Target, UPF0250 protein CMK43_07950 from Cellvibrionales: MRETPPLLEFPCSYPIKILGEKNPDLREQIVSVIKKHSSTFDDQLTKIRQSRKGRWQSITIVLHATGEHQIKAIYDDLSHNPLVRMVL

Starting minibinder: GNRTLLAIILYNLYKAFKKLAEKLERQGNPDAKEIRELRKDIRELIKNKGDPSELRHVIRKMRRVAKNTPHEEVREVLREAISVLEEYV

A model of the two together, with the target as the first chain:
Amino acid sequence: MRETPPLLEFPCSYPIKILGEKNPDLREQIVSVIKKHSSTFDDQLTKIRQSRKGRWQSITIVLHATGEHQIKAIYDDLSHNPLVRMVL
Amino acid sequence: GNRTLLAIILYNLYKAFKKLAEKLERQGNPDAKEIRELRKDIRELIKNKGDPSELRHVIRKMRRVAKNTPHEEVREVLREAISVLEEYV
């Protein structure tokens, strides 16, 4: 299927949820990617959830999104990280 | 929640489930079939722009698969999808 996602109105708050196996480096690597693409990122809004057995980690960051290209670049970078299982 | 965000989330789920299904298929994991079927359901949600009745139905299906799967990765992926999608029903 080749459907185009709806356009966002920018600027906007854009939550990004990242699932990965528990790893002490995961948050730092996510933050590094976000900061590469955003000069206004506030890591104090970042939330982390762990699975019941602690093997999985869900990290939610809030991006002050300024453009569709910015979001796509972030998703692409995160998707290439071997610690990242899924980005929503 | 924001309906524009829901559309983007569904698109990302559609792509993520493709990758997961392909990985499971390469592993010979029978959950590949369940993930492909859910991916078709996500495609239909994209077409109906996340109709709440259909979204609730897909969420219930995801819960059944997550409950029945012996595979921890599949369960956690579905749990995350459910958690995000529940904000929109």

Every structure and binding outcome here was computed, and none was measured.

## Variant 1: Y11→F + E80→K

Binder Y11 lay against target P5, while E80 formed a salt bridge with target K17 and a hydrogen bond to S58. The variant's predicted affinity decreased sharply, and the starting sequence remained the working design. F11 moved to target M1 and E3. K80 kept the hydrogen bond but replaced an attractive charge pair with two neighboring lysines, a plausible cost.

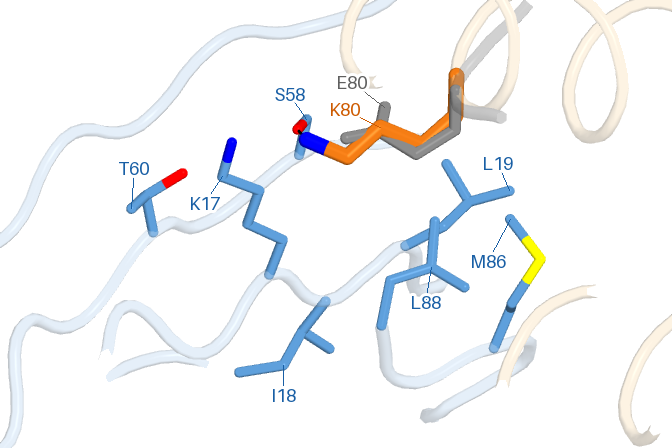
E80→K near target K17 and S58, with the old side chain gray, the new one orange and target residues blue. The close-ups each come from a single predicted structure, whose polar contacts are dashed; a bond that most other predictions lack is treated as absent in the text.

## Variant 2: L5→Q + L13→K + E72→D

Binder L5 touched target Y14 and P15, L13 touched L88, and E72 rested on R55 and W56, pairing with the arginine. With these mutations, predicted affinity fell steeply. Q5 lost target Y14, K13 only grazed L88, and D72 kept just the salt bridge. Thinner packing at all three sites probably contributed.

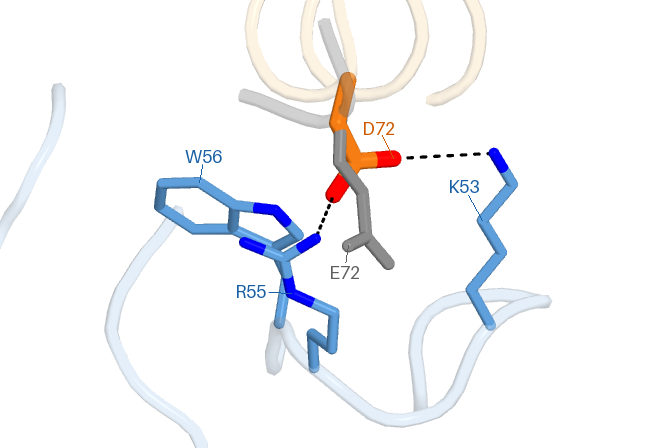
E72→D beside target K53, R55 and W56.

## Variant 3: K19→T + K23→Y + E76→S

Binder K19 had no stable contact, K23 sat near the like-charged target R85, and E76 packed against target S51 and W56. Against the working design, the variant lost heavily on predicted affinity. The pose shifted, Y23 brushed target R55 and W56, and neither T19 nor S76 made lasting contact. Serine may have been too short to brace helix 4 against the target's strands.

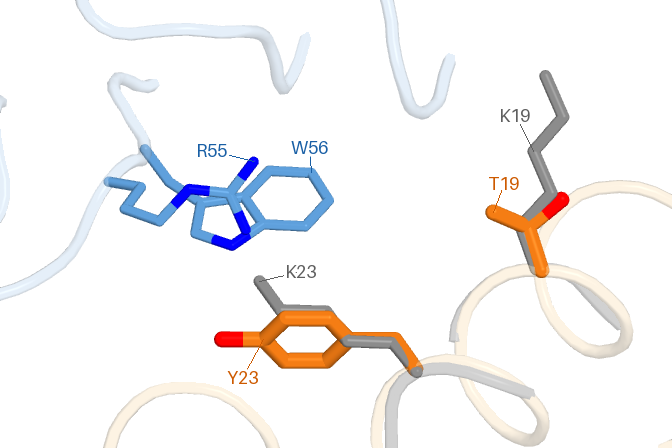
K23→Y and K19→T with target R55 and W56, the old binder overlaid on the new pose.

## Variant 4: Y14→W + K47→L + E72→D

Binder Y14 touched target M1, K47 had no regular partner, and E72 engaged target R55 and W56. The mutations rendered the binder less potent in the prediction. W14 added target E3, and L47 stayed unengaged. D72 hydrogen-bonded to target W56 but lost the packing and salt bridge, suggesting that aspartate lacked the reach to keep both.

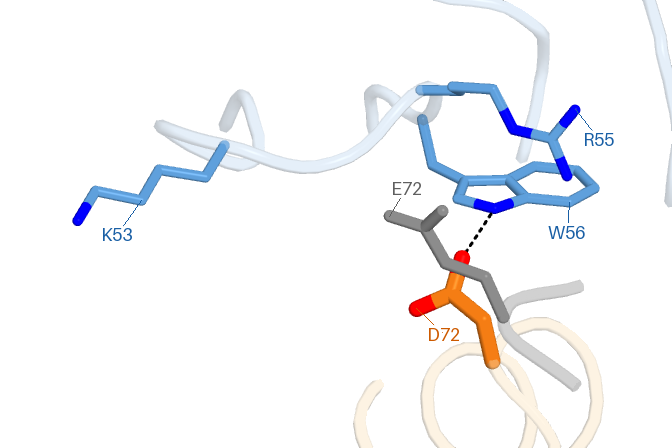
E72→D with target R55 and W56.

## Variant 5: K47→N + E80→H

Binder K47 was off the interface, and E80 contacted target K17, S58 and M86. Predicted engagement was preserved, and the working design went unchanged. N47 found no partner. H80 kept the hydrogen bond to target S58 and spread onto I18, L19 and L88, perhaps making up in packing for the lost salt bridge.

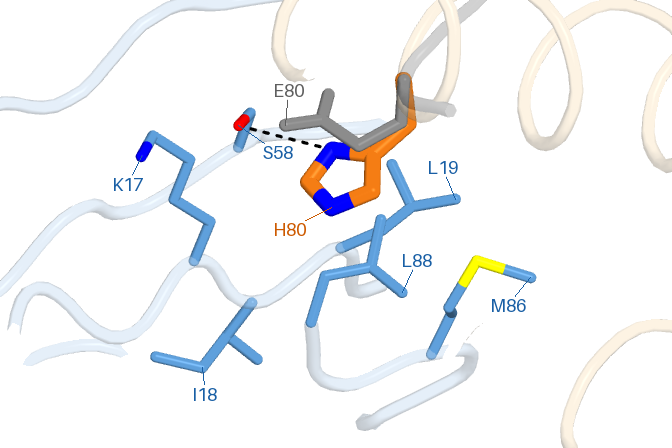
E80→H among target K17, L19, S58 and M86.

## Variant 6: E76→K + V77→L + A81→G

Binder E76 touched target S51 and W56, V77 sat on L19 and M86, and A81 skimmed L88. The mutations left the modelled hold much looser. The pose moved, although K76 contacted target L19 and W56, and L77 kept valine's partners. A positive charge near the target's basic strands was a likely liability, and glycine may have destabilized helix 4.

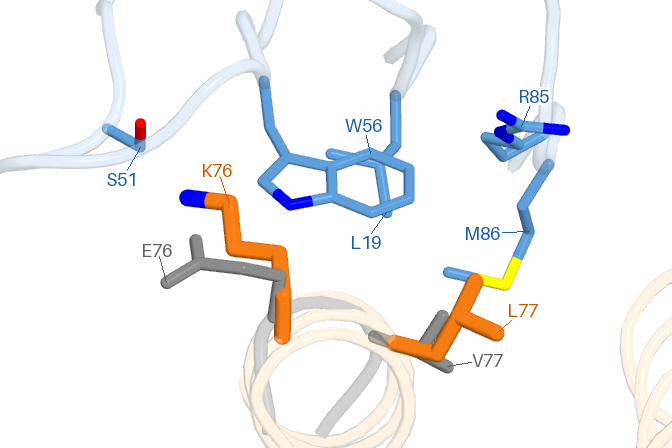
E76→K and V77→L near target L19, W56 and M86.

## Variant 7: Y11→V + E72→L

Binder Y11 rested on target P5, and E72 on R55 and W56. Predicted affinity decreased. Neither new side chain held a contact. Valine was probably too small to reach the target's N-terminal loop, and leucine could not form a salt bridge.

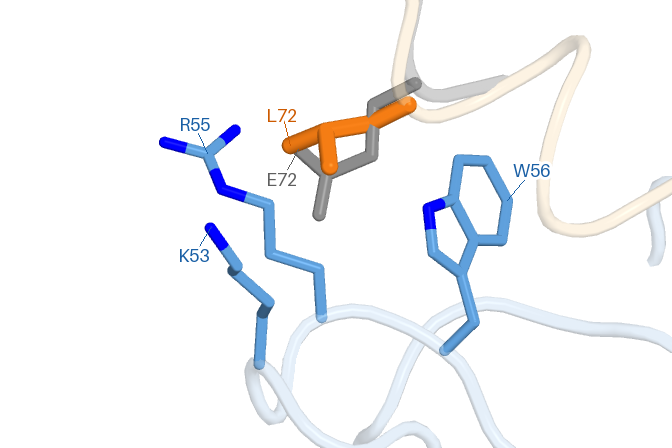
E72→L beside target K53, R55 and W56.

## Variant 8: E80→A + A81→N

Binder E80 bonded to target K17 and S58, and A81 lightly touched L88. Once both were replaced, computed affinity fell a long way. A80 touched only target L19, N81 pressed on L88, and binder L13 lost that leucine. Binder E73 also lost its salt bridge to target R85. Missing polar bonds and crowding by asparagine could both have mattered.

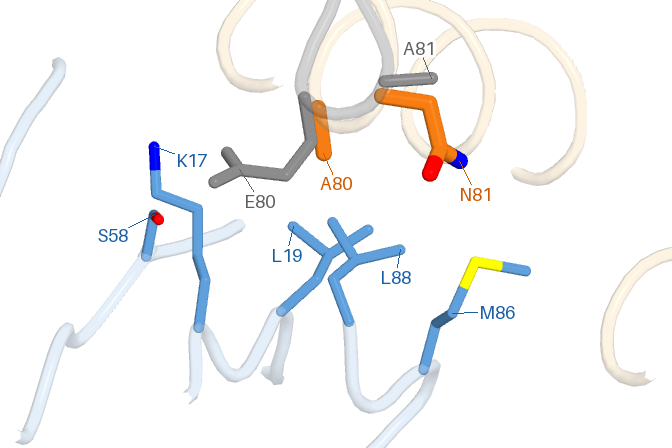
E80→A and A81→N near target K17, S58 and L88.

## Variant 9: T4→Q + E76→A + E80→D

Binder T4 touched target L7 and L8, E76 touched S51 and W56, and E80 paired with K17. The variant lost to the working design by a wide predicted margin. Q4 kept only target L8, and A76 lay on L19 and W56. D80 retained the hydrogen bond to target S58 but formed no salt bridge. Weakening two acidic sites together may have been too costly on this basic surface.

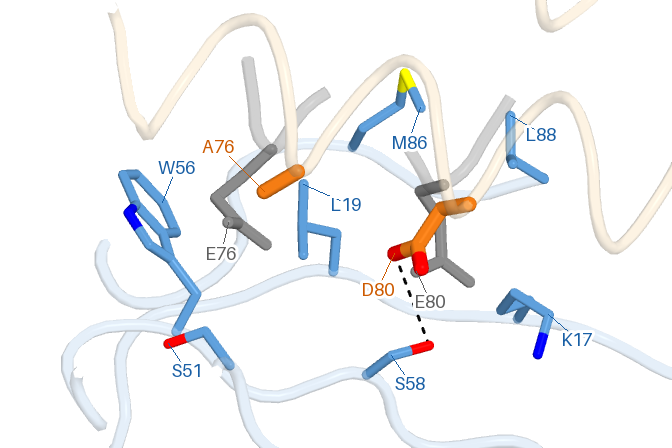
E80→D and E76→A near target K17, W56 and S58.

## Variant 10: N12→A + R79→V + E80→Y

Binder N12 hydrogen-bonded to target Y75, R79 sat near the like-charged R52, and E80 bonded to K17 and S58. The mutations made the binder less potent in the model. A12 touched target L88, V79 had no partner, and Y80 hydrogen-bonded to the backbone of target K17 and I18. Binder E72 and E73 both came off target W56, so the bulky tyrosine may have displaced their end of the helix.

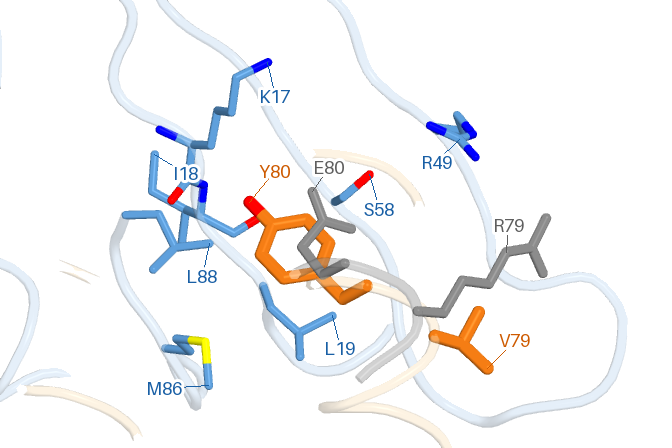
E80→Y and R79→V with target K17, I18 and R49.

## Variant 11: I8→R + Y11→F

Binder I8 packed against target L8 and Y14, and Y11 against P5. Predicted engagement was enhanced, and this became the working design. R8 kept both contacts and added a salt bridge to target E68, while F11 covered T4 and P5. Arginine probably suited the site because its long stem could pack while its charged tip reached the acid, though neither mutation was tried alone.

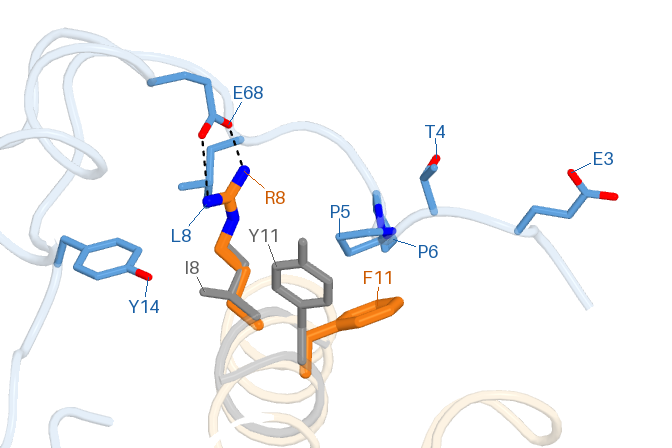
I8→R and Y11→F near target P5, L8, Y14 and E68.

## Variant 12: R75→E + R79→Y + E80→D

Binder R75 and R79 sat near target K53 and R52, respectively, like charge against like. E80 now paired with target R49. The mutations left the predicted hold tighter and were carried forward. E75 formed a salt bridge with target R52, and Y79 brushed R49. D80 kept the bonds to target R49 and S58, and binder E76 also paired with R49. Relieving repulsion was the likely benefit. Unlike in variant 9, D80 had a salt bridge and E76 beside it.

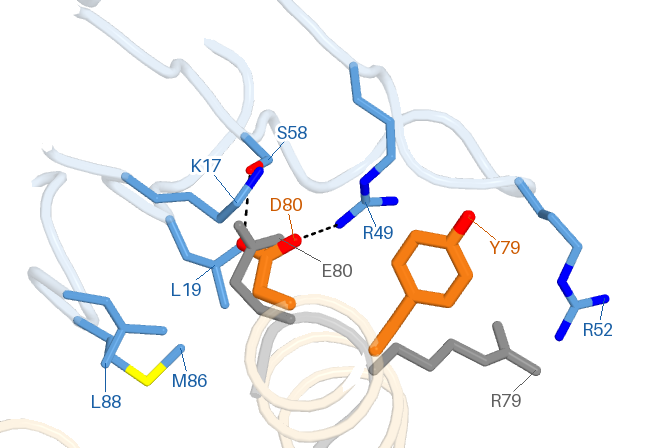
E80→D and R79→Y near target K17, R49, R52 and S58.

## Variant 13: L5→M + A7→L

Binder L5 touched target Y14, and A7 touched P6. Predicted affinity increased, making this the new working design. M5 reached both target L8 and Y14, while L7 stayed on P6. The longer nonpolar side chains probably fitted more closely against the target's N-terminal loop.

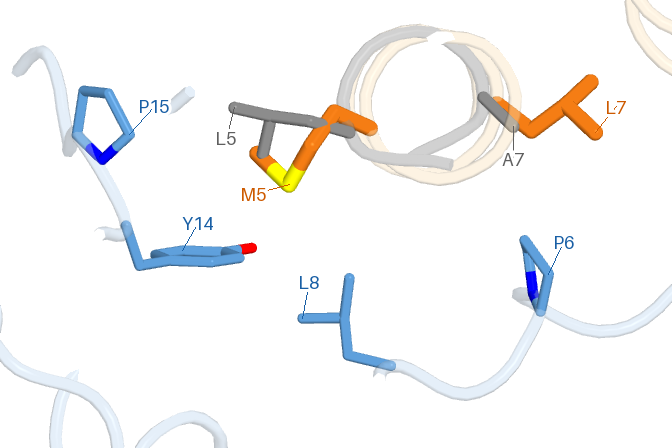
L5→M and A7→L with target P6, L8 and Y14.

## Variant 14: R8→Q + L13→E + A81→E

Binder R8 paired with target E68 and hydrogen-bonded to Y14 and the P6 backbone. Binder L13 packed on target L88, which A81 grazed along with M86. With the mutations in, predicted affinity dropped sharply. Q8 kept the packing but none of those bonds. E13 nearly lost target L88 and E81 pressed against it, placing two charges beside a hydrophobic residue. Any of these changes could have hurt.

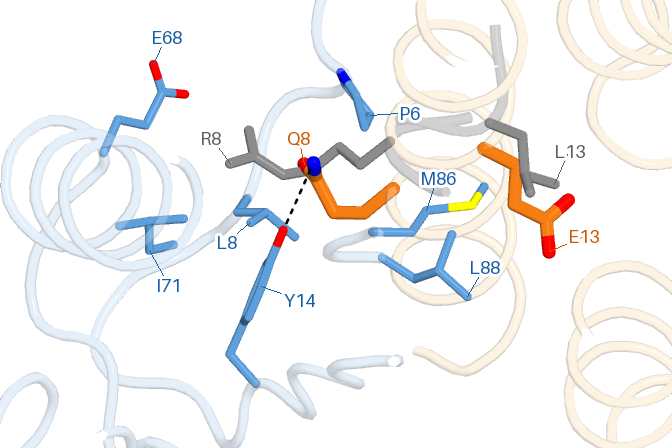
R8→Q and L13→E with target Y14, E68 and L88.

## Variant 15: L13→M + A81→S

Binder L13 rested on target L88, and A81 skimmed M86 and L88. The variant tied with the working design on predicted affinity and was not kept. Both new residues retained those contacts, although binder V84 lost target L88. Position 13 stayed hydrophobic and position 81 stayed small, which apparently sufficed.

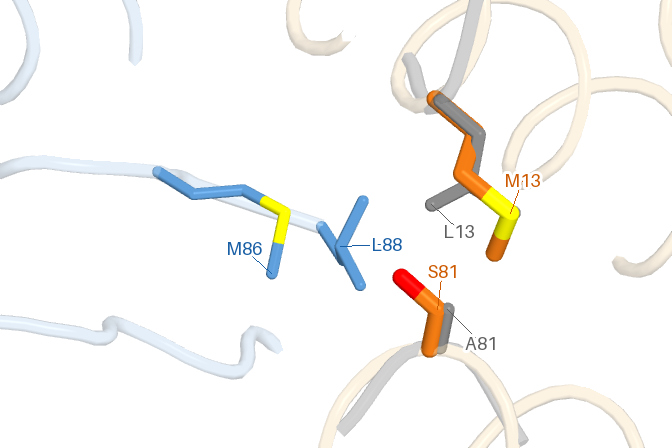
L13→M and A81→S beside target M86 and L88.

## Variant 16: F11→M + E76→D

Binder F11 lay along target E3 through P6. E76 packed against target L19, S51 and W56 and paired with R49. The mutations rendered the binder far less potent in the prediction. M11 kept only target P6, D76 kept only W56, and binder D80 also lost its salt bridge to R49. The ring's breadth and glutamate's reach were probably both missed.

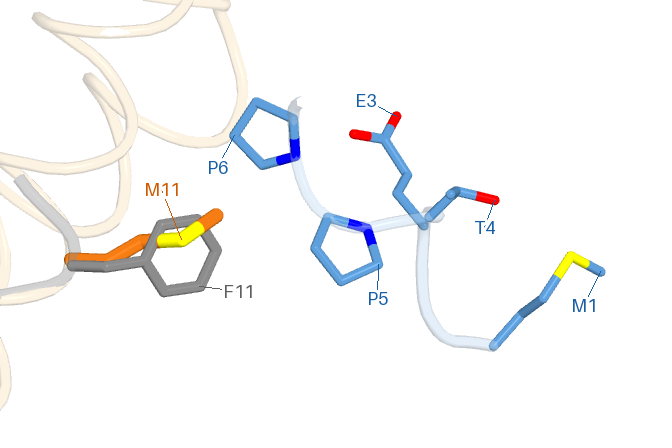
F11→M beside target E3, T4, P5 and P6.

## Final design

The best design was variant 13, which accumulated L5→M + A7→L + I8→R + Y11→F + R75→E + R79→Y + E80→D. It was predicted to bind far better than the starting sequence, with a confidently modelled interface.

Final sequence: GNRTMLLRILFNLYKAFKKLAEKLERQGNPDAKEIRELRKDIRELIKNKGDPSELRHVIRKMRRVAKNTPHEEVEEVLYDAISVLEEYV

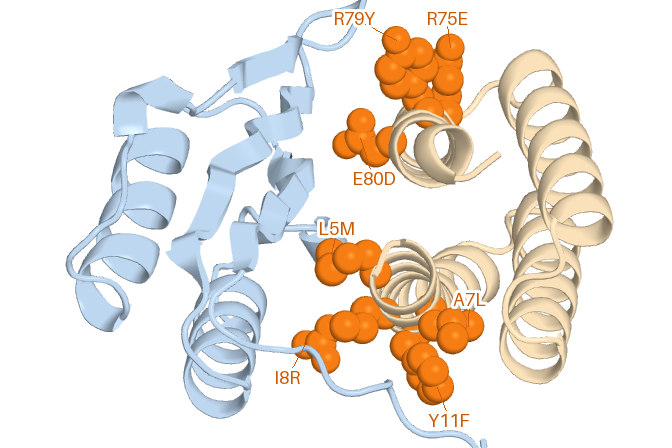
The final complex, with the target pale blue, the binder pale orange and side chains that differ from the start as orange spheres.

## What the predictions favored

Binder helices 1 and 4 carried most of the interface. Because mutations always came in groups, these preferences remained inferences.

On helix 1, the predictions favored nonpolar residues at 5 and 7 and an aromatic ring at 11, against the target's N-terminal loop. Arginine at 8 combined packing with a salt bridge to target E68. Binder N12 hydrogen-bonded to target Y75, and leucine or methionine at 13 covered target L88.

On helix 4, they favored acids facing the target's arginines: binder E72 with R55, E73 with R85, E75 with R52, and E76 and D80 with R49. Length seemed to matter at 72 and 76, where every replacement of glutamate came in a variant predicted to be weaker. Position 80 accepted glutamate, histidine or aspartate in suitable surroundings, each hydrogen-bonding to target S58. Binder V77 and V84 supplied hydrophobic packing, and position 81 suited alanine or serine.

The predictions argued against positive charge at binder positions 75, 76, 79 and 80, any charge at 13, glycine or larger polar residues at 81, and losing the ring at 11.